Interviewer: What is the target?

Designer: An antirestriction protein from an unclassified Paraburkholderia, possibly just one domain of it. The binder is a nanobody. Nothing here rests on measurement; every structure and outcome is predicted.

Interviewer: These are the sequences, numbered sequentially rather than by an antibody scheme.

Target: MARKKPAGIVAKLVPESRRLRFLPKMLGKFLWPVAENLVYSCAAKLSPEYAHGAWNFYELSNGSFYLAPRAPERMTLRIEGNQFDSTMSADAAGITISLFVLNRLIWTIHEQGGNYDPQVEQYYALREYAKQHAEGGLILRAID

Starting binder: EVQLVESGGGLVQAGGSLRLSCVASGITSNINNMAWYRQPPGNERDWVATIFGDLTVYADSVKGRFTVSRDNAKNTLYLQMNSLEPEDTATYYCWDINEQIWGQGTLVTVSS

A model of the two together, with the target as the first chain:
């Protein structure tokens, strides 16, 4: 009887008491304010329903993370460059937005000759979680 | 090989304004990804503002009063500080995000 089947990647909601330390933990003291701001501005750019509500933070068991809006339950993302215009859950939208933000961090650091390796690792770790997500097909198409 | 030098600090009365400068020098220096931090007397360095590519972000305590800008021709980062309060008293440091270096700091004292 094989009881060693690998577990999937687990997302754990970050409780309110740990929110202030979470993004500095994941991104360091210098990138976290930029990343958080980019998440909110990316949400506003890509989704007509975005209404500046509260966000949940999720830590992944493989070392990455993402942010997702608490409301609305479903959001339309419109991404002209990928010819993407579809509605998905707020959770899937959050993963998609977080992938775009990590990619933006990577390219902006790369353009200046900085070390972006940690953000590349975070990007691909989040992308692995997206592959197992129920809406993974939509997420992966949105970032293609 | 990259160096950062802050200037523009001094004594100012509450409600006043100061403009800080951070000049980056060195063969490969640039100012695209920079931050301002401050260290109040006897405390740790606190984040103030970041300029990251074309994005600027501010700590809540300074939002609306402080503005970050840059002059690429002079390789200089600026912090415009308006409506200064005694709680803004600190040594101000610029930080290069890519090179991971600090400047030497410039002292700002806001008198009540």
């Amino acid at each position: 009887m094989a009881r060693k089947k690998p577990a999937g990647i687990v997302a754990k909601l970050v409780p309110e008491s740990r929110r202030l330390r979470f993004l500095p933990k994941m991104l360091g003291k210098f990138l976290w304010p930029v990343a958080e701001n980019l998440v909110y501005s990316c949400a506003a750019k890509l989704s007509p329903e975005y209404a500046h509500g509260a966000w949940n933070f999720y830590e992944l068991s493989n070392g990455s993370f993402y942010l997702a809006p608490r409301a609305p339950e479903r959001m339309t993302l419109r991404i002209e460059g990928n010819q993407f215009d579809s509605t998905m859950s707020a959770d899937a939208a959050g993963i998609t937005i977080s992938l775009f933000v990590l990619n933006r961090l990577i390219w902006t650091i790369h353009e200046q000759g900085g070390n972006y390796d940690p953000q590349v690792e975070q990007y691909y770790a989040l992308r692995e979680y997206a592959k197992q997500h129920a809406e993974g097909g939509l997420i992966l198409r949105a970032i293609d | 090989e990259v160096q950062l030098v802050e200037s523009g600090g001094g004594l100012v009365q509450a409600g006043g304004s100061l403009r800080l400068s951070c000049v980056a020098s060195g063969i490969t220096s640039n100012i695209n990804n920079m931050a301002w931090y401050r260290q109040p007397p006897g405390n740790e360095r606190d984040w103030v503002a970041t300029i990251f590519g074309d994005l600027t972000v501010y700590a809540d305590s300074v939002k609306g009063r402080f503005t970050v800008s840059r002059d690429n021709a002079k390789n200089t980062l600026y912090l415009q500080m308006n409506s200064l309060e005694p709680e803004d008293t600190a040594t101000y440091y610029c930080w290069d995000i890519n090179e991971q270096i600090w400047g030497q700091g410039t002292l700002v004292t806001v008198s009540s």

Where is the site?

Designer: It spans two helical stretches of the target, L31 to S41 and R104 to Q112, plus loop residues K29, F30 and G114.

Interviewer: Round one makes N33→Y in CDR1 and W95→I in CDR3. N33 grazes target T108, I109 and Q112; W95 rests on target F30. What happens to predicted affinity?

Designer: It rises sharply, making this the template. Y33 lies against target Q112, while binder I95, I97 and Q100 gather around target F30. Fuller packing probably helps, though neither substitution can take sole credit.

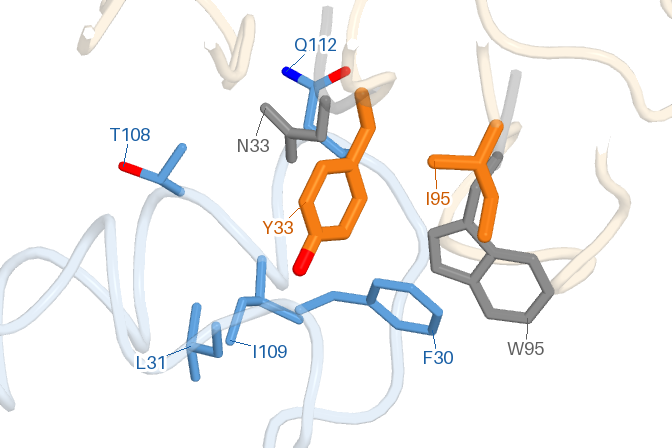
N33→Y and W95→I near target F30 and Q112, with old side chains gray, new ones orange and target residues blue. Here and below, any dashes link polar atoms that lie close in one sampled model; the description keeps to bonds found in a majority of the models.

Interviewer: Round two tries Y33→N, L55→S, V57→Y and N98→G. On the target, Y33 touches Q112, L55 meets L38 and R104, V57 meets V34 and N37, and N98 hydrogen-bonds to Q112's backbone. Does predicted affinity gain or lose?

Designer: Neither, so the template stays. The pose shifts: Y57 keeps target N37, and S55 lets go. Binder F52 picks up target L38 and R104, perhaps compensating.

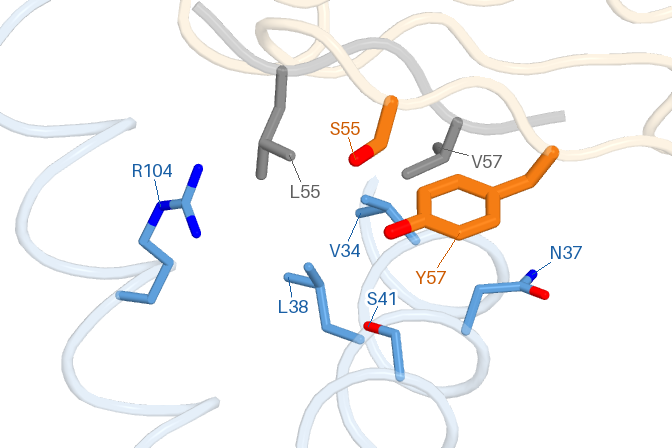
V57→Y and L55→S near target V34, N37, L38 and R104.

Interviewer: Round three makes Y33→L, at target Q112, and V57→F, at target V34 and N37. Is the modelled binder stronger or weaker?

Designer: Stronger, and it becomes the template. L33 keeps its contact, while F57 in CDR2 adds target L38. The ring plausibly covers more of that helix than valine, although both substitutions arrive together.

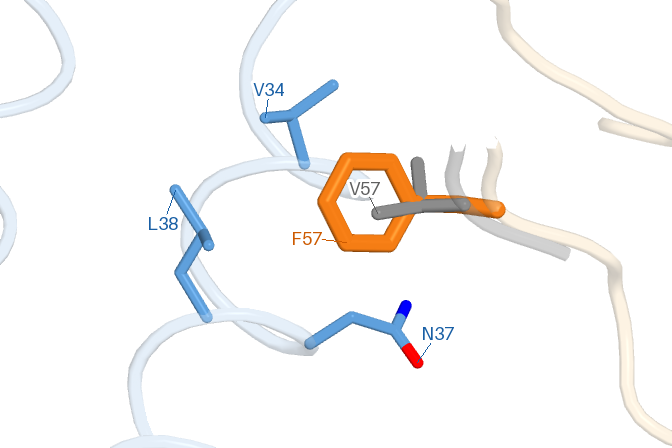
V57→F beside target V34, N37 and L38.

Interviewer: Round four tries N30→Q, T50→K, F52→V and N98→Q. N30 bonds to target Q112's backbone, T50 touches target V34, and N98 skims the loop around target G114. F52 nestles among target L31, V34, L105, T108 and I109. Is this a predicted gain of binding?

Designer: No, a large loss, with no reliable placement of the binder. Shrinking the ring and putting a charge beside a valine could both spoil this greasy patch.

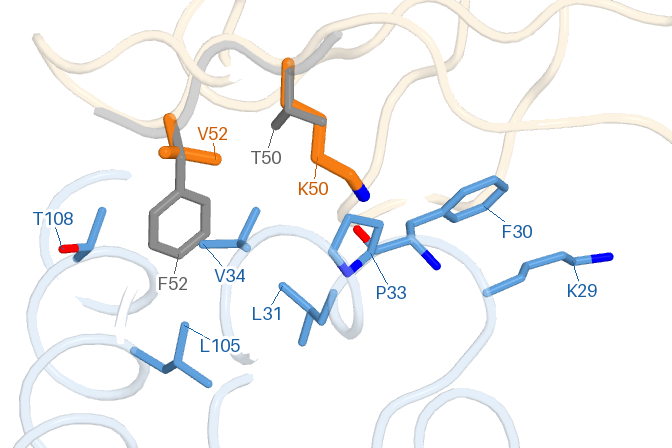
F52→V and T50→K laid onto the earlier pose, near target L31, V34, L105 and T108.

Interviewer: Round five brings T28→N, L33→N, L55→D and I95→W. T28 has no lasting contact; the others touch target Q112, R104 and F30, respectively. How does computed affinity respond?

Designer: It falls steeply, although D55 forms a salt bridge with target R104. N33 hardly reaches the target, and binder I97 and Q100 leave target F30. An exposed ion pair may not repay the lost packing.

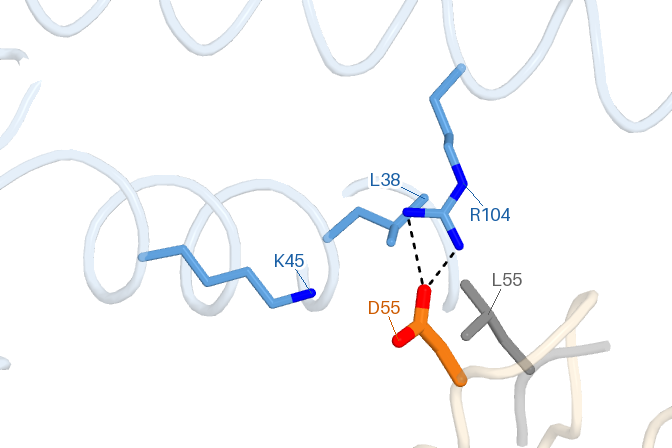
L55→D near target L38, K45 and R104.

Interviewer: Round six pairs N30→Y with L33→F. N30 bonds to target Q112's backbone, and L33 leans on that same residue. Is affinity expected to gain or lose?

Designer: It loses heavily. Y30 finds no stable partner, F33 only brushes target L31, and binder N32 also releases target Q112. CDR1's lost hold on that glutamine may be the cost.

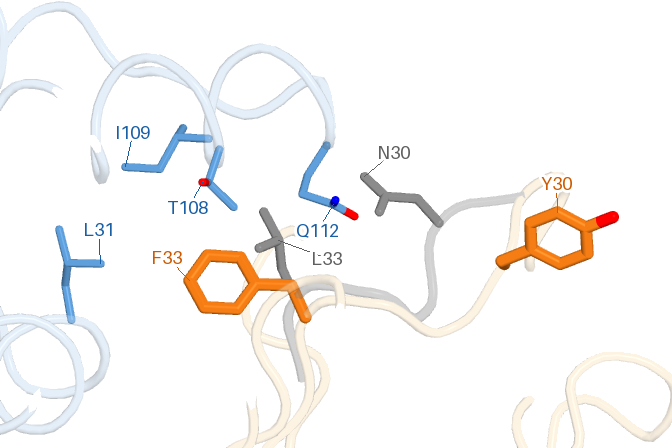
L33→F and N30→Y near target L31, T108 and Q112.

Interviewer: Round seven tries F52→L, in the patch between the target's helices, and N98→G, which lightly touches the loop around target G114. Stronger or weaker, as predicted?

Designer: Much weaker. L52 reaches target V34, R104 and T108 but misses L31, L105 and I109. Leucine probably fills the space less well than a flat ring, though the glycine's effect isn't separated.

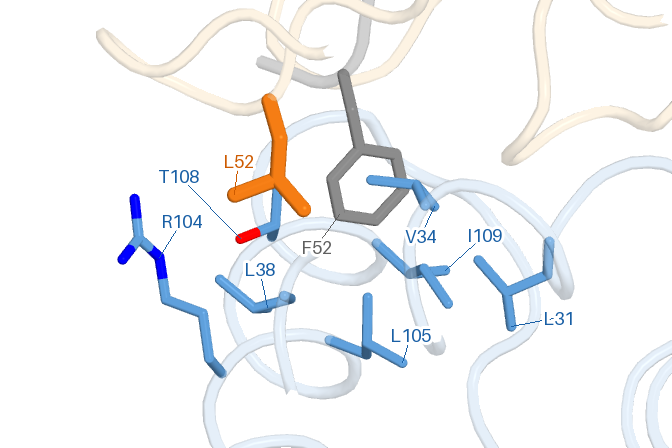
F52→L among target L31, V34, R104, L105 and T108.

Interviewer: Round eight makes F52→Y, D54→N, I97→L and N98→R. F52 occupies that patch, D54 pairs with target R104, I97 touches target F30, and N98 skirts target G114. Does it count as a predicted gain?

Designer: No, it loses a great deal. Y52 and R98 bond to the backbone of target L105 and Q112, respectively, and L97 keeps its contact, but the salt bridge disappears. That loss, or a hydroxyl in nonpolar surroundings, may outweigh the new bonds.

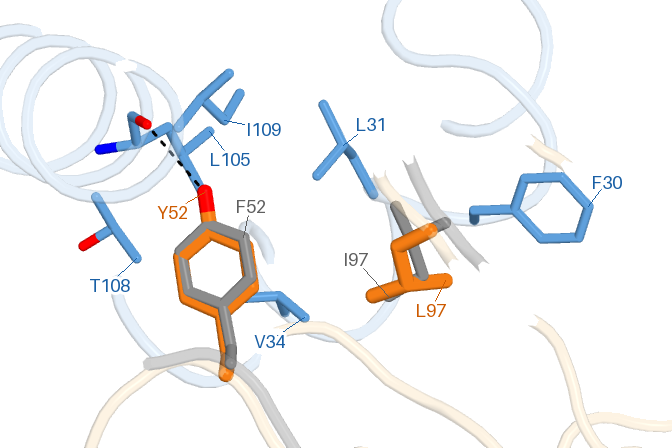
F52→Y and I97→L near target F30, V34, L105 and T108.

Interviewer: Round nine brings L33→Y, I95→W, N98→G and E99→R. L33 touches target Q112, I95 touches target F30, N98 grazes target G114, and E99 has no regular partner. What happens to modelled affinity?

Designer: It rises, giving a new template. In a shifted pose, Y33 covers target T108 and Q112, W95 covers target F30 and L31, and R99 hydrogen-bonds to target Q112. Binder F52 gains target L38 and R104. Glycine may allow the rearrangement, but the credit belongs to the set.

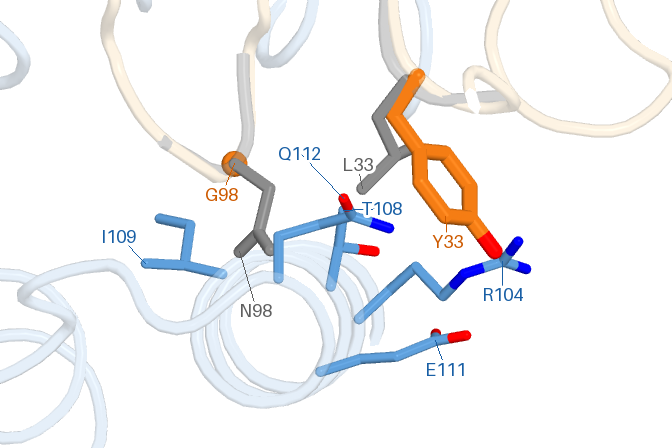
N98→G and L33→Y near target T108, I109 and Q112, with the old binder laid onto the new pose.

Interviewer: Round ten tries F52→S, L55→I, R99→K and Q100→G. F52 now contacts target V34, L38, R104, L105 and T108, and R99 holds target Q112. L55 brushes target L38 and S41, and Q100 brushes target I109. A gain or loss in predicted affinity?

Designer: A large loss. K99 bonds to target Q112's backbone, but S52 only grazes target R104. Serine likely leaves the hydrophobic patch unfilled.

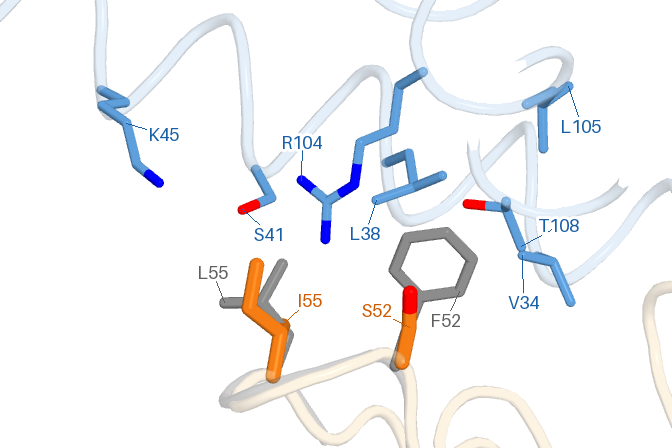
F52→S and L55→I near target V34, L38, R104 and L105.

Interviewer: Round eleven combines F52→S with W95→F, R99→S and Q100→I. W95 covers target F30 and L31; the others start as in round ten. Is the computed binding stronger or weaker?

Designer: Far weaker, and no dependable pose emerges. Shrinking several contact residues together probably removes too much surface.

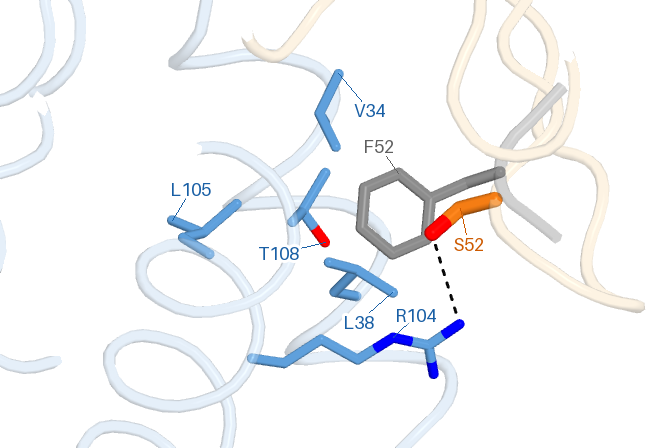
F52→S near target V34, L38, L105 and T108.

Interviewer: Round twelve pairs F52→K, between the helices, with Q100→E, at the fringe of target I109. Should we expect a gain of binding?

Designer: No, a large loss. The binder adopts a different pose, with K52 against target F30 and E100 unengaged. The patch presumably accommodates a charge poorly.

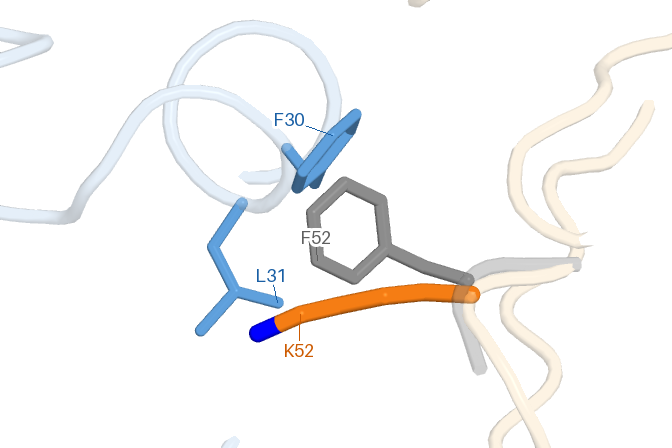
F52→K near target F30 and L31, with the old binder laid onto the new pose.

Interviewer: Round thirteen makes Y33→G and D96→N. Y33 covers target T108 and Q112; D96 makes no consistent contact. What does predicted affinity do?

Designer: It holds about steady, and the template stays. Binder R99 releases target Q112, but the backbones of binder N30, G33 and G98 bond to it, possibly making up for the missing ring.

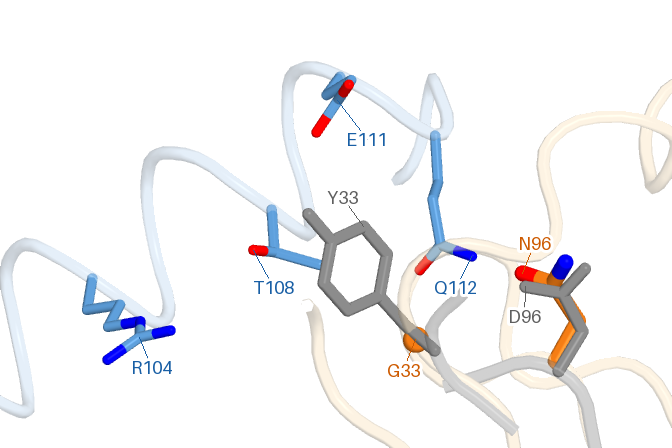
Y33→G and D96→N near target T108 and Q112.

Interviewer: Round fourteen tries N30→S and Y33→N. N30 hydrogen-bonds to target Q112, and Y33 lies against it and T108. Does modelled affinity gain or lose?

Designer: Neither, so the template is unchanged. S30 only skims target Q112, while N33 retains target T108. The tyrosine appears dispensable in this setting.

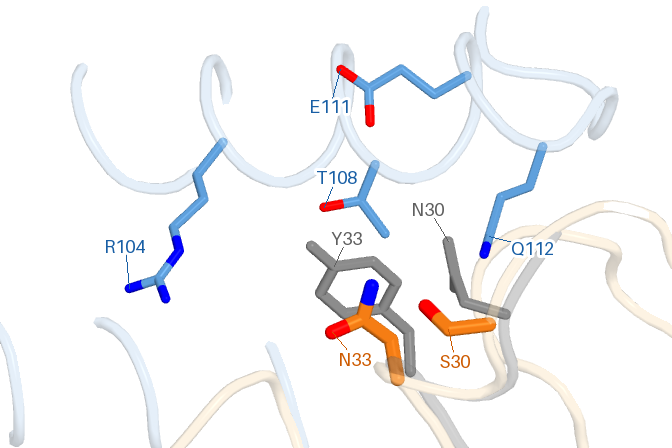
Y33→N and N30→S beside target T108 and Q112.

Interviewer: Round fifteen brings Y33→V, D96→Q, G98→Y and R99→K. Y33 and R99 engage target Q112, D96 is free, and G98 lies lightly along target T108 to G114. Stronger or weaker in the prediction?

Designer: Much weaker, without a trustworthy pose. Tyrosine may crowd the space glycine leaves, but there are no contacts to confirm that.

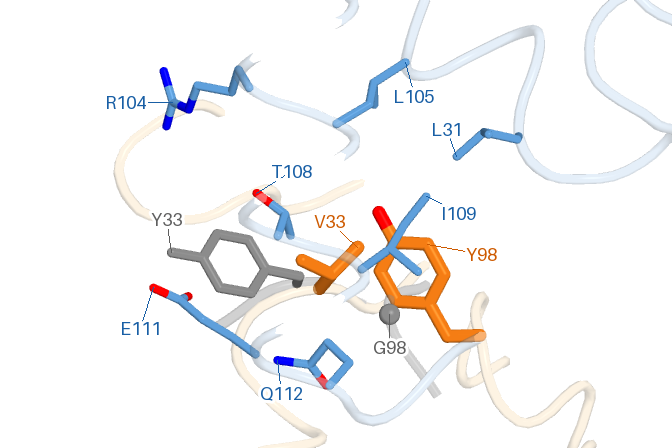
G98→Y and Y33→V near target T108, I109 and Q112.

Interviewer: Round sixteen makes T28→N, N30→S, I31→V and Y33→N. T28 and I31 have no steady partners; N30 and Y33 meet target Q112. Is this a predicted gain of binding?

Designer: No, it is about neutral, and the template stands. S30 bonds to target Q112 and N33 touches target T108. N28 and V31 stay out of contact, which probably explains their tolerance.

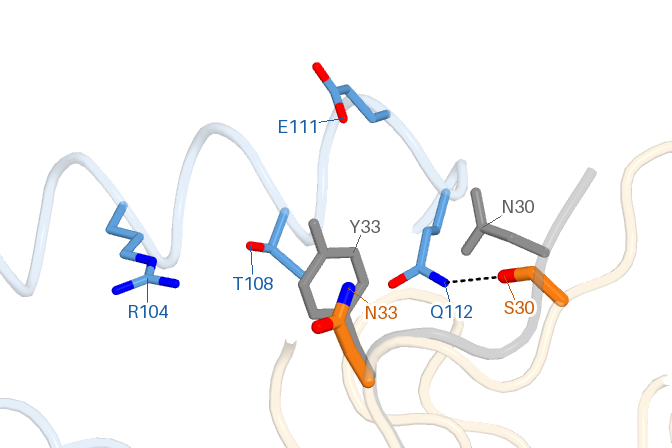
Y33→N and N30→S near target T108, E111 and Q112.

Interviewer: Which design comes out best?

Designer: The round-nine template, predicted to bind far better than the start, with a confidently modelled interface. Its net substitutions are N33→Y, V57→F, N98→G and E99→R.

Final binder: EVQLVESGGGLVQAGGSLRLSCVASGITSNINYMAWYRQPPGNERDWVATIFGDLTFYADSVKGRFTVSRDNAKNTLYLQMNSLEPEDTATYYCWDIGRQIWGQGTLVTVSS

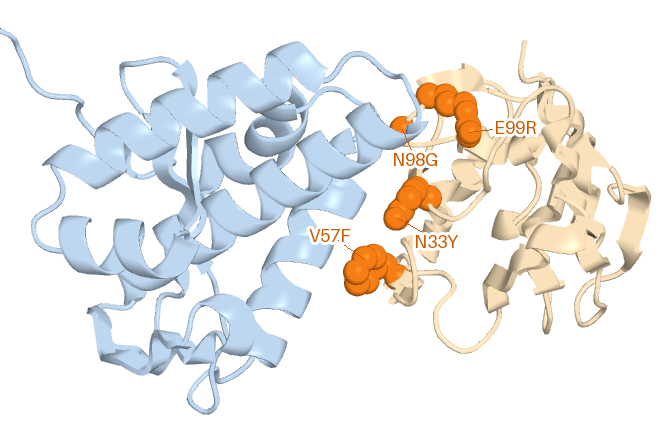
The whole final complex, target pale blue and binder pale orange, with side chains that differ from the start as orange spheres.

Interviewer: What does this target want from a binder?

Designer: The predictions favor phenylalanine at binder position 52, between the target's helices. Every variant replacing it fares far worse, though always with other substitutions present. They also favor F57 along target N37, L38 and S41, and a hydrophobic residue at binder position 95 against target F30, supported by framework Y37, R45 and W102. Binder W47 covers target P33, while T50 and I97 meet target V34.

Target Q112 suits hydrogen-bonding partners, here binder N30 and R99. Binder position 33 is more forgiving, accepting asparagine or glycine in the final setting. The predictions argue against small, polar or charged replacements for F52, more tentatively against bulk at binder positions 30 and 98, and against trading packing for a salt bridge or extra hydrogen bond.